# A helical minibinder against a haloacid dehalogenase-like hydrolase

The starting design is a 63-residue minibinder that lays two helices against a largely helical, nonpolar face of its target, a haloacid dehalogenase-like hydrolase from unclassified Eubacteriales.

Target sequence: MRIDVYDFDGTIYDGDSTVDFTRFCLRRHPGVLAGLPKFLGTSLLLAAGRRSLTQFKSVLFGEMARRFNLETEAELFWQAEATRAKLGKWFFDRPRDLPIVIASASPEFELQYAAKLLGVPTLIGTKCDVKTGALIGKNCKGEEKLRRIEQNIGPFEIRAMYTDDAKADGPLLAAAQEGYIVTHGALALFQG

Starting binder sequence: EDSLLTDERFKRIVKRYLKRVAREMKEDDDESDDDKEEKKQQIAFLIYVLFGDDAKEVAAEIF

Computed backbone of the complex, before any changes:
């Protein structure tokens, strides 16, 4: 199957959607901040080498999931005009003659509504148990993006890869026939 | 006001705490560069979540 692949944060979305989603939730549900001493204490365990970024985010999403429905909040987040304004208009000018895949390190539950707004049925992201907030499996980053795409659609070839971070998406850029670096919607051909 | 996220006393306390955490991370000579970068990313995530538009300035103070 021949496809075009897009990173999401910093590429289609101008910023970090997981940060913006988390801030959106904290403003609407300030009770999550009652868990802040726990988050800060976990940061010391992190400094001691006892936690990964995935484990840390899982603690935060867990506190959120205990107080509200994560999927409902993600839907509300993407309904907000300020959020949708950060979706790059340049994306809608790109070819749609091949299937499009969005491959992101951000949680799938968070991005599912953005993918619908963009008309992209294939979204590959980090898995999350929305009932507990726990992030599941490997972070969908780098080589893992290639593995997860193949698991979803079978054997594939990449025509174009779009990313804002050539280092992070090096494996995808190396596998693509054409690579593009995106800087605030301006596209530059990746030269390797 | 609308939330603790805009309270200046809260911000100062959190910033001071994160500075201490970041300093302890830098002083661990036994960790790999990848482990240090992962920890920095976790602190940066907190800075951006808690400080919003001020986060770049706060990150510069902390790192």

All structures and outcomes described here are computed predictions, not experimental findings.

The binder's N-terminal loop rests L4 and L5 on target L33, and its first helix sets F10, Y17 and V21 against target L36, L40 and L44. In the second helix, E38, K39 and Q42 form hydrogen bonds to the target's backbone, while F45, L46, Y48, V49 and L50 cover a patch that includes target V19, L36, F56 and L60. Each round alters the template, the best design so far, and is judged against it.

## Along the second helix and across to the first

Round 1 swaps G to H at position 52, and the variant ranks lower than the template. In the loop after the second helix, glycine only grazes target R23, whereas histidine lies against it, and binder L46 picks up target F39. The added contacts do not explain the decline; the loop may need glycine's backbone freedom.

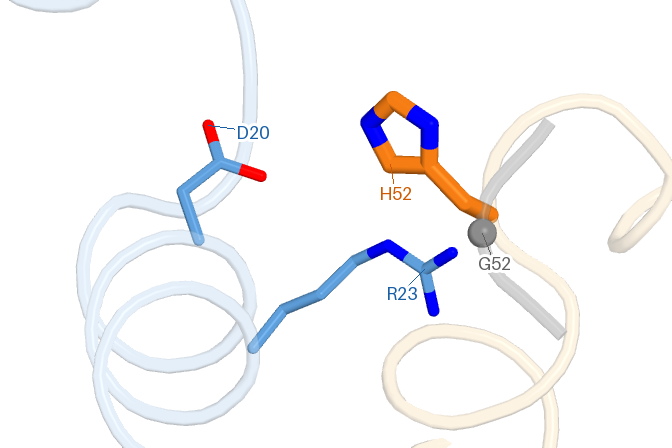
G to H at position 52 beside target D20 and R23, with the old side chain gray, the new one orange and target residues blue. The close-ups each come from a single predicted structure, whose polar contacts are dashed; the text goes by what most predictions agree on, which may be fewer bonds.

Round 2 combines L to F at position 46 with V to A at position 49, a pair that underperforms in silico. Phenylalanine meets target F56 as leucine does. Alanine keeps target T22 and the backbone hydrogen bond to target R23 but loses target V19, while binder F45 gains T22. Crowding at one site or thinner packing at the other could be responsible.

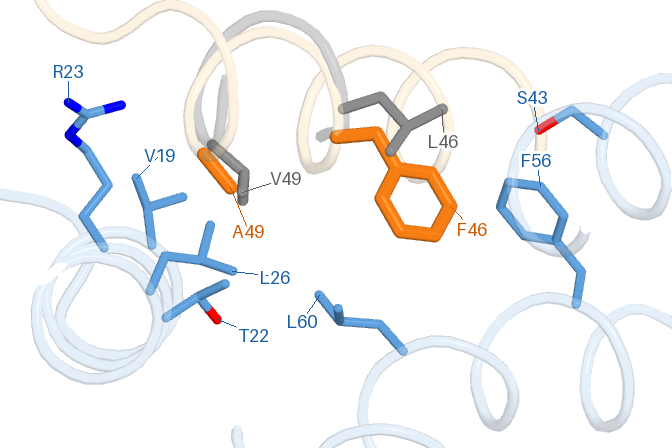
L to F at position 46 and V to A at position 49, with target V19, T22, R23 and F56.

Round 3 changes L to K at position 50 and is far inferior by the score. Leucine sits against target L36, but with lysine the binder cannot be placed reliably. The likely cost is forcing a charge out of water onto a nonpolar surface.

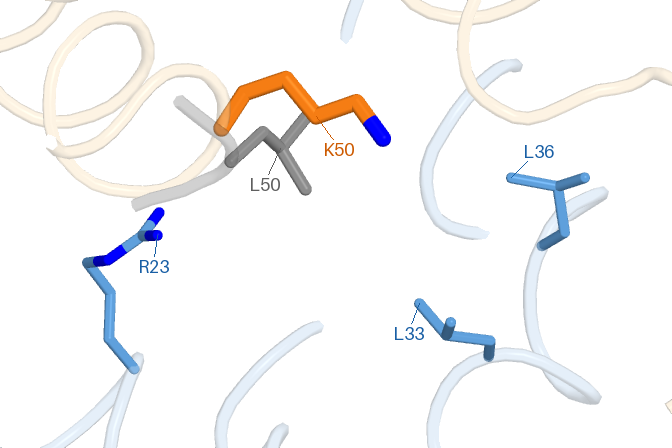
L to K at position 50, with target R23, L33 and L36.

In round 4, Q to W at position 41 is predicted to destabilize the complex. Glutamine brushes target L53 and K141, and tryptophan finds no lasting partner. This edge of the interface seems to offer no pocket for a large ring.

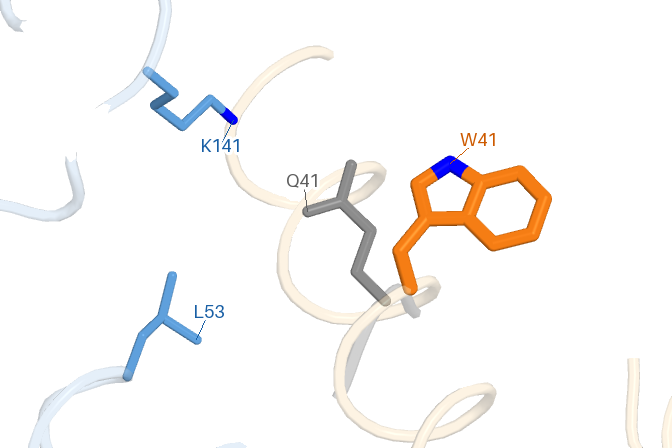
Q to W at position 41, near target L53 and K141.

Round 5 pairs R to V at position 20 with L to D at position 50 and ranks far lower. In the template, R20 of the first helix skims target L44 and L50 presses on target L36; the variant has no dependable placement. The swaps are not separated, but the parallel with round 3 casts suspicion on a charge at position 50.

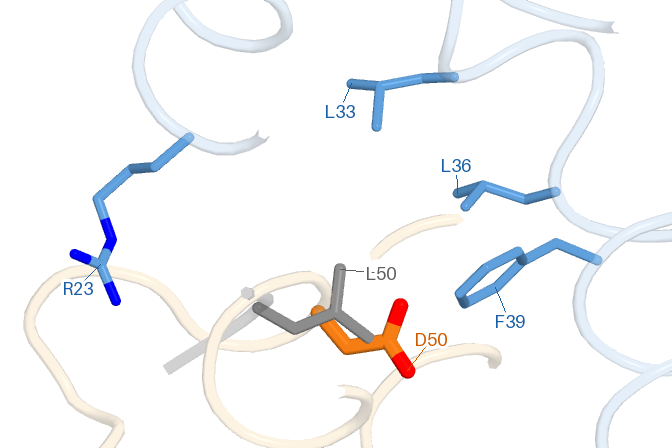
L to D at position 50, with target R23, L33, L36 and F39.

Round 6, R to L at position 20, leaves the ranking about level. Arginine's faint contact with target L44 gives way to no persistent contact, suggesting that this position is peripheral. The starting design remains the template.

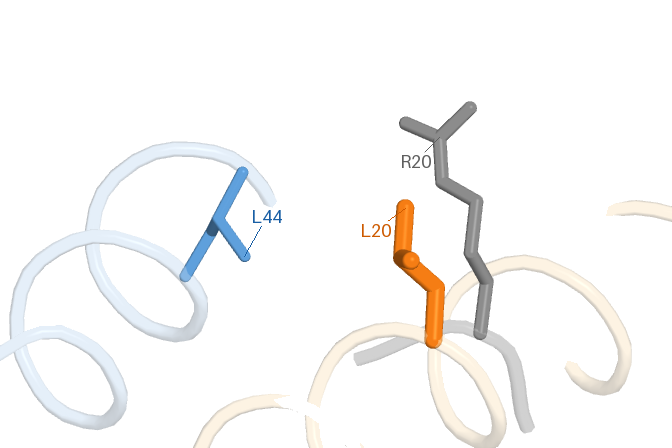
R to L at position 20, beside target L44.

## Backbone hydrogen bonds and flanking nonpolar contacts

Round 7 brings Q to L at position 42 and Y to M at position 48, which together perform on a par with the template and are not kept. Leucine gives up glutamine's hydrogen bond to the backbone of target S52, retains target L46 and L53, and adds target S43 and F56. Methionine takes over tyrosine's contact with target V19, and binder L5 reaches target L26. Extra packing may offset the missing bond.

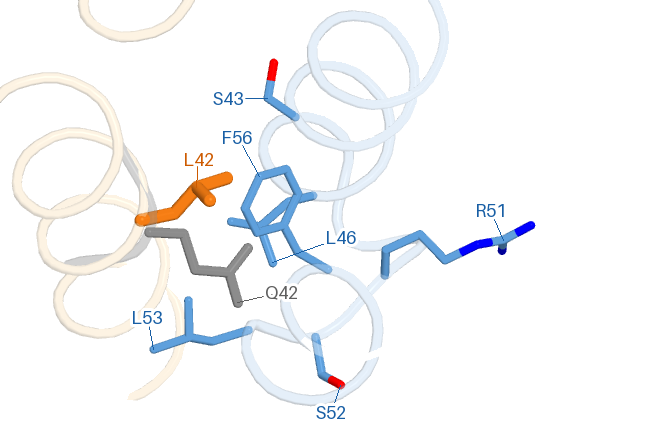
Q to L at position 42, among target S43, L46, S52, L53 and F56.

Round 8 swaps K to R at position 39, and the variant outperforms the template in silico. Lysine lies against target L46 and A47 and hydrogen-bonds to their backbone, whereas arginine only brushes target L44 and A47. Elsewhere, binder L5 gains target R23 and binder F45 loses target L60. The positive charge is conserved, and the contacts give no clear reason for the gain. R39 enters the template.

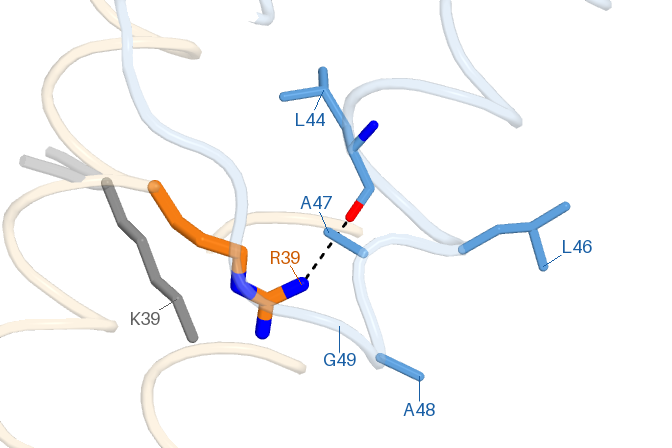
K to R at position 39, with target L44, L46, A47, A48 and G49.

In round 9, V to A at position 14 proves inferior by the score. Valine, in the first helix, lightly touches target L36; alanine makes no stable contact, and binder L5 lets go of target R23. Valine's bulk may support the surrounding packing despite its small direct role.

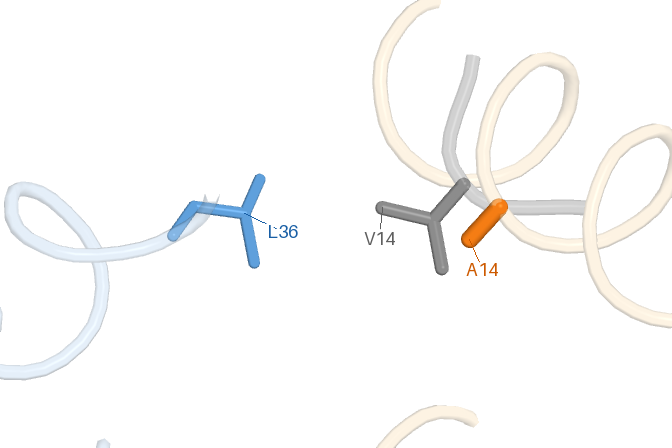
V to A at position 14, beside target L36.

Round 10 joins L to I at position 5 with Q to G at position 42, and the pair is predicted to stabilize the complex. Residue 5 trades target R23, L26 and L33 for L36. In this template, Q42 hydrogen-bonds to the backbone of target R51 and leans on target L53 and F56; glycine merely grazes target L46, L53 and F56.

The binder also shifts. Its D2 gains a salt bridge with target R23 and backbone hydrogen bonds to target R23 and R27. Meanwhile, binder L4 leaves target L33, binder F45 leaves target F56, and binder E38 loses its bond to the backbone of target L53. Removing a side chain may let the binder settle with its acidic N-terminus nearer the arginines, but neither swap can be credited alone. Both are carried forward.

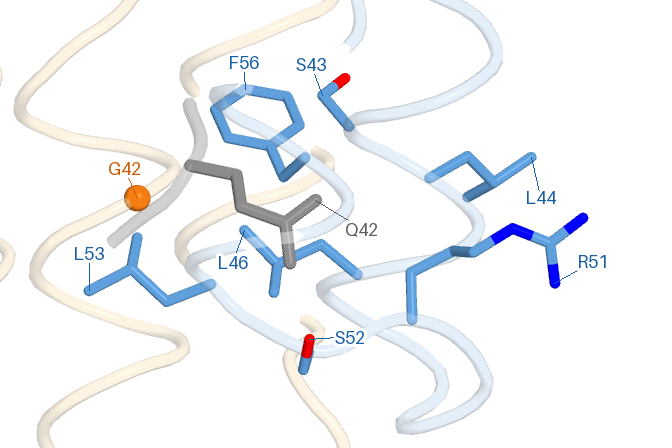
Q to G at position 42, among target L46, R51, S52, L53 and F56.

## The start of the second helix

Round 11 changes D to Y at position 33, with little effect on rank. Aspartate has no regular partner, while tyrosine reaches target K167. Binder Q41 loses a hydrogen bond to target K141, so gain and loss might cancel.

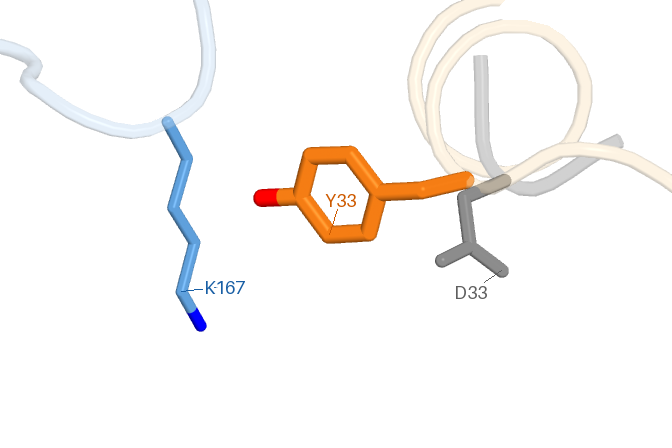
D to Y at position 33, beside target K167.

Round 12, D to W at position 33, is comparable to the template by the score. Tryptophan also lies on target K167, this time without costing the Q41 bond. The simpler reading of both rounds is therefore that a ring against this lysine adds little. D33 stays.

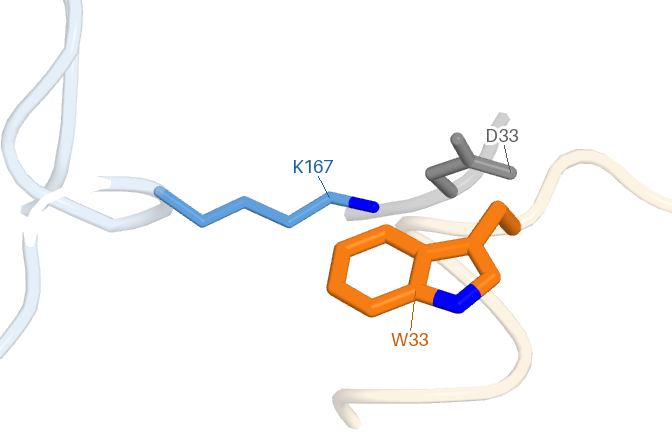
D to W at position 33, beside target K167.

## The target-facing sides of both helices

In round 13, F to L at position 45 is predicted to leave the stability of the complex about unchanged. Phenylalanine spans target T18, V19, T22, K57 and L60. Leucine keeps only V19 and K57, and the bond from binder Q41 to target K141 disappears. A smaller hydrophobe apparently suffices, although the template retains F45.

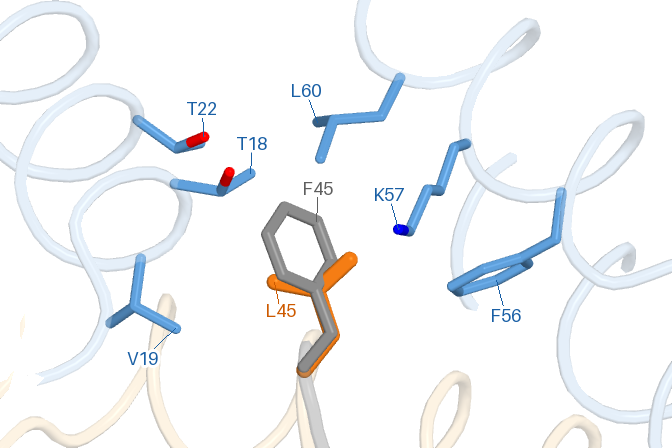
F to L at position 45, among target T18, V19, T22, F56, K57 and L60.

Round 14 swaps E to Y at position 38 and underperforms in silico. Glutamate rests on target L53 and hydrogen-bonds to target N139, while tyrosine only skims these and target K141. Binder R20 gains target L44, but binder L18 and M25 lose target L40 and A47, and binder D2 loses its backbone bond to target R27. The ring may fit this polar edge poorly enough to disturb distant contacts.

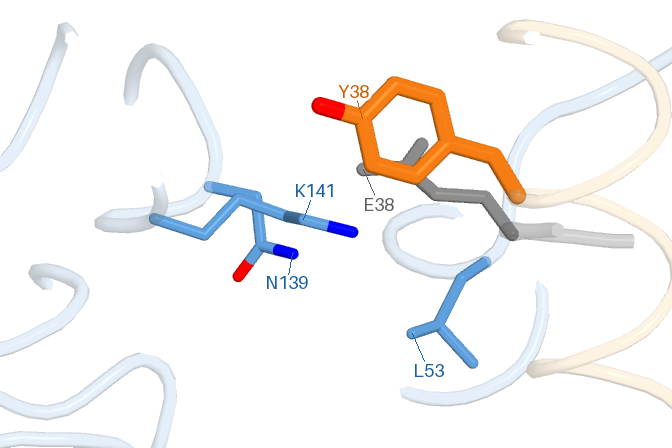
E to Y at position 38, near target L53, N139 and K141.

Round 15 changes F to Q at position 10, and the variant ranks higher. Phenylalanine, in the first helix, sits on target L36, whereas glutamine has no consistent target contact. Binder E1 gains a salt bridge with target R23, as binder D2 loses its salt bridges with target R23 and R27 and its backbone bond to R27. These exchanges do not readily explain the improvement. Q10 joins the template.

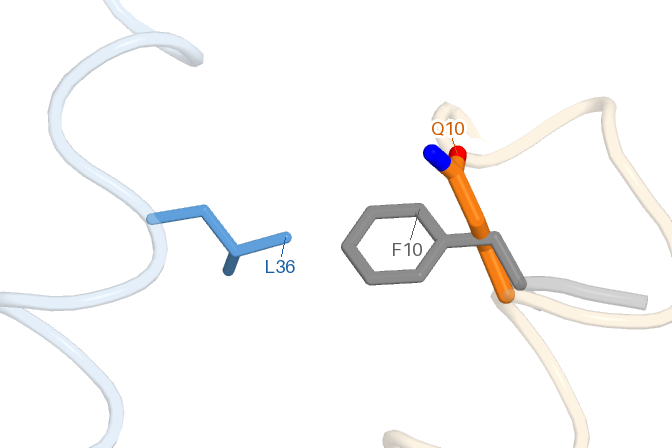
F to Q at position 10, beside target L36.

## The interface as a whole

The best design is that of round 15, carrying I5, Q10, R39 and G42. It ranks far higher than the start, and its interface is predicted with confidence.

Final binder sequence: EDSLITDERQKRIVKRYLKRVAREMKEDDDESDDDKEERKQGIAFLIYVLFGDDAKEVAAEIF

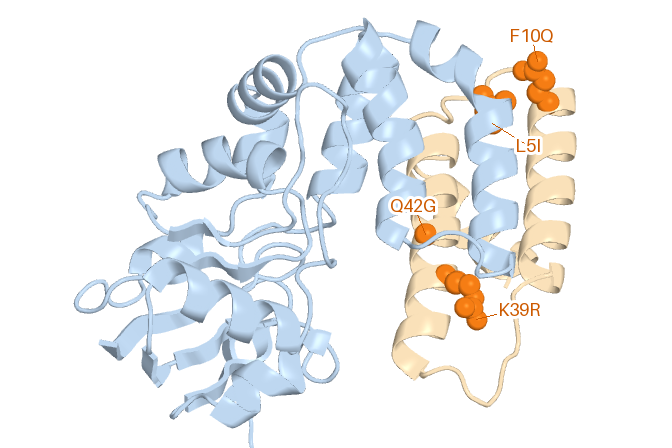
The final complex, with the target pale blue, the binder pale orange and side chains that differ from the start as orange spheres.

The predictions favor a nonpolar face on the binder's second helix: F45 against target V19 and its neighbors, L46 against target F39 and F56, Y48 and V49 against target V19, and L50 against target L36. Leucine serves about equally at position 45. From the first helix, V14, Y17, L18 and V21 extend this cover over target L40 and L44.

Around that core, the favored design offers an acidic N-terminus to target R23 and R27, glutamate at position 38, arginine at 39 and polar glutamine at 10. Glycine at 42 and isoleucine at 5 are supported only as a pair.

The predictions argue most strongly against a charge at binder position 50. They also disfavor large rings at 38 and 41, histidine at 52, alanine at 14, and phenylalanine at 46 combined with alanine at 49. Added contact is no guarantee of benefit: rings at position 33 reach the target without improving the predicted complex.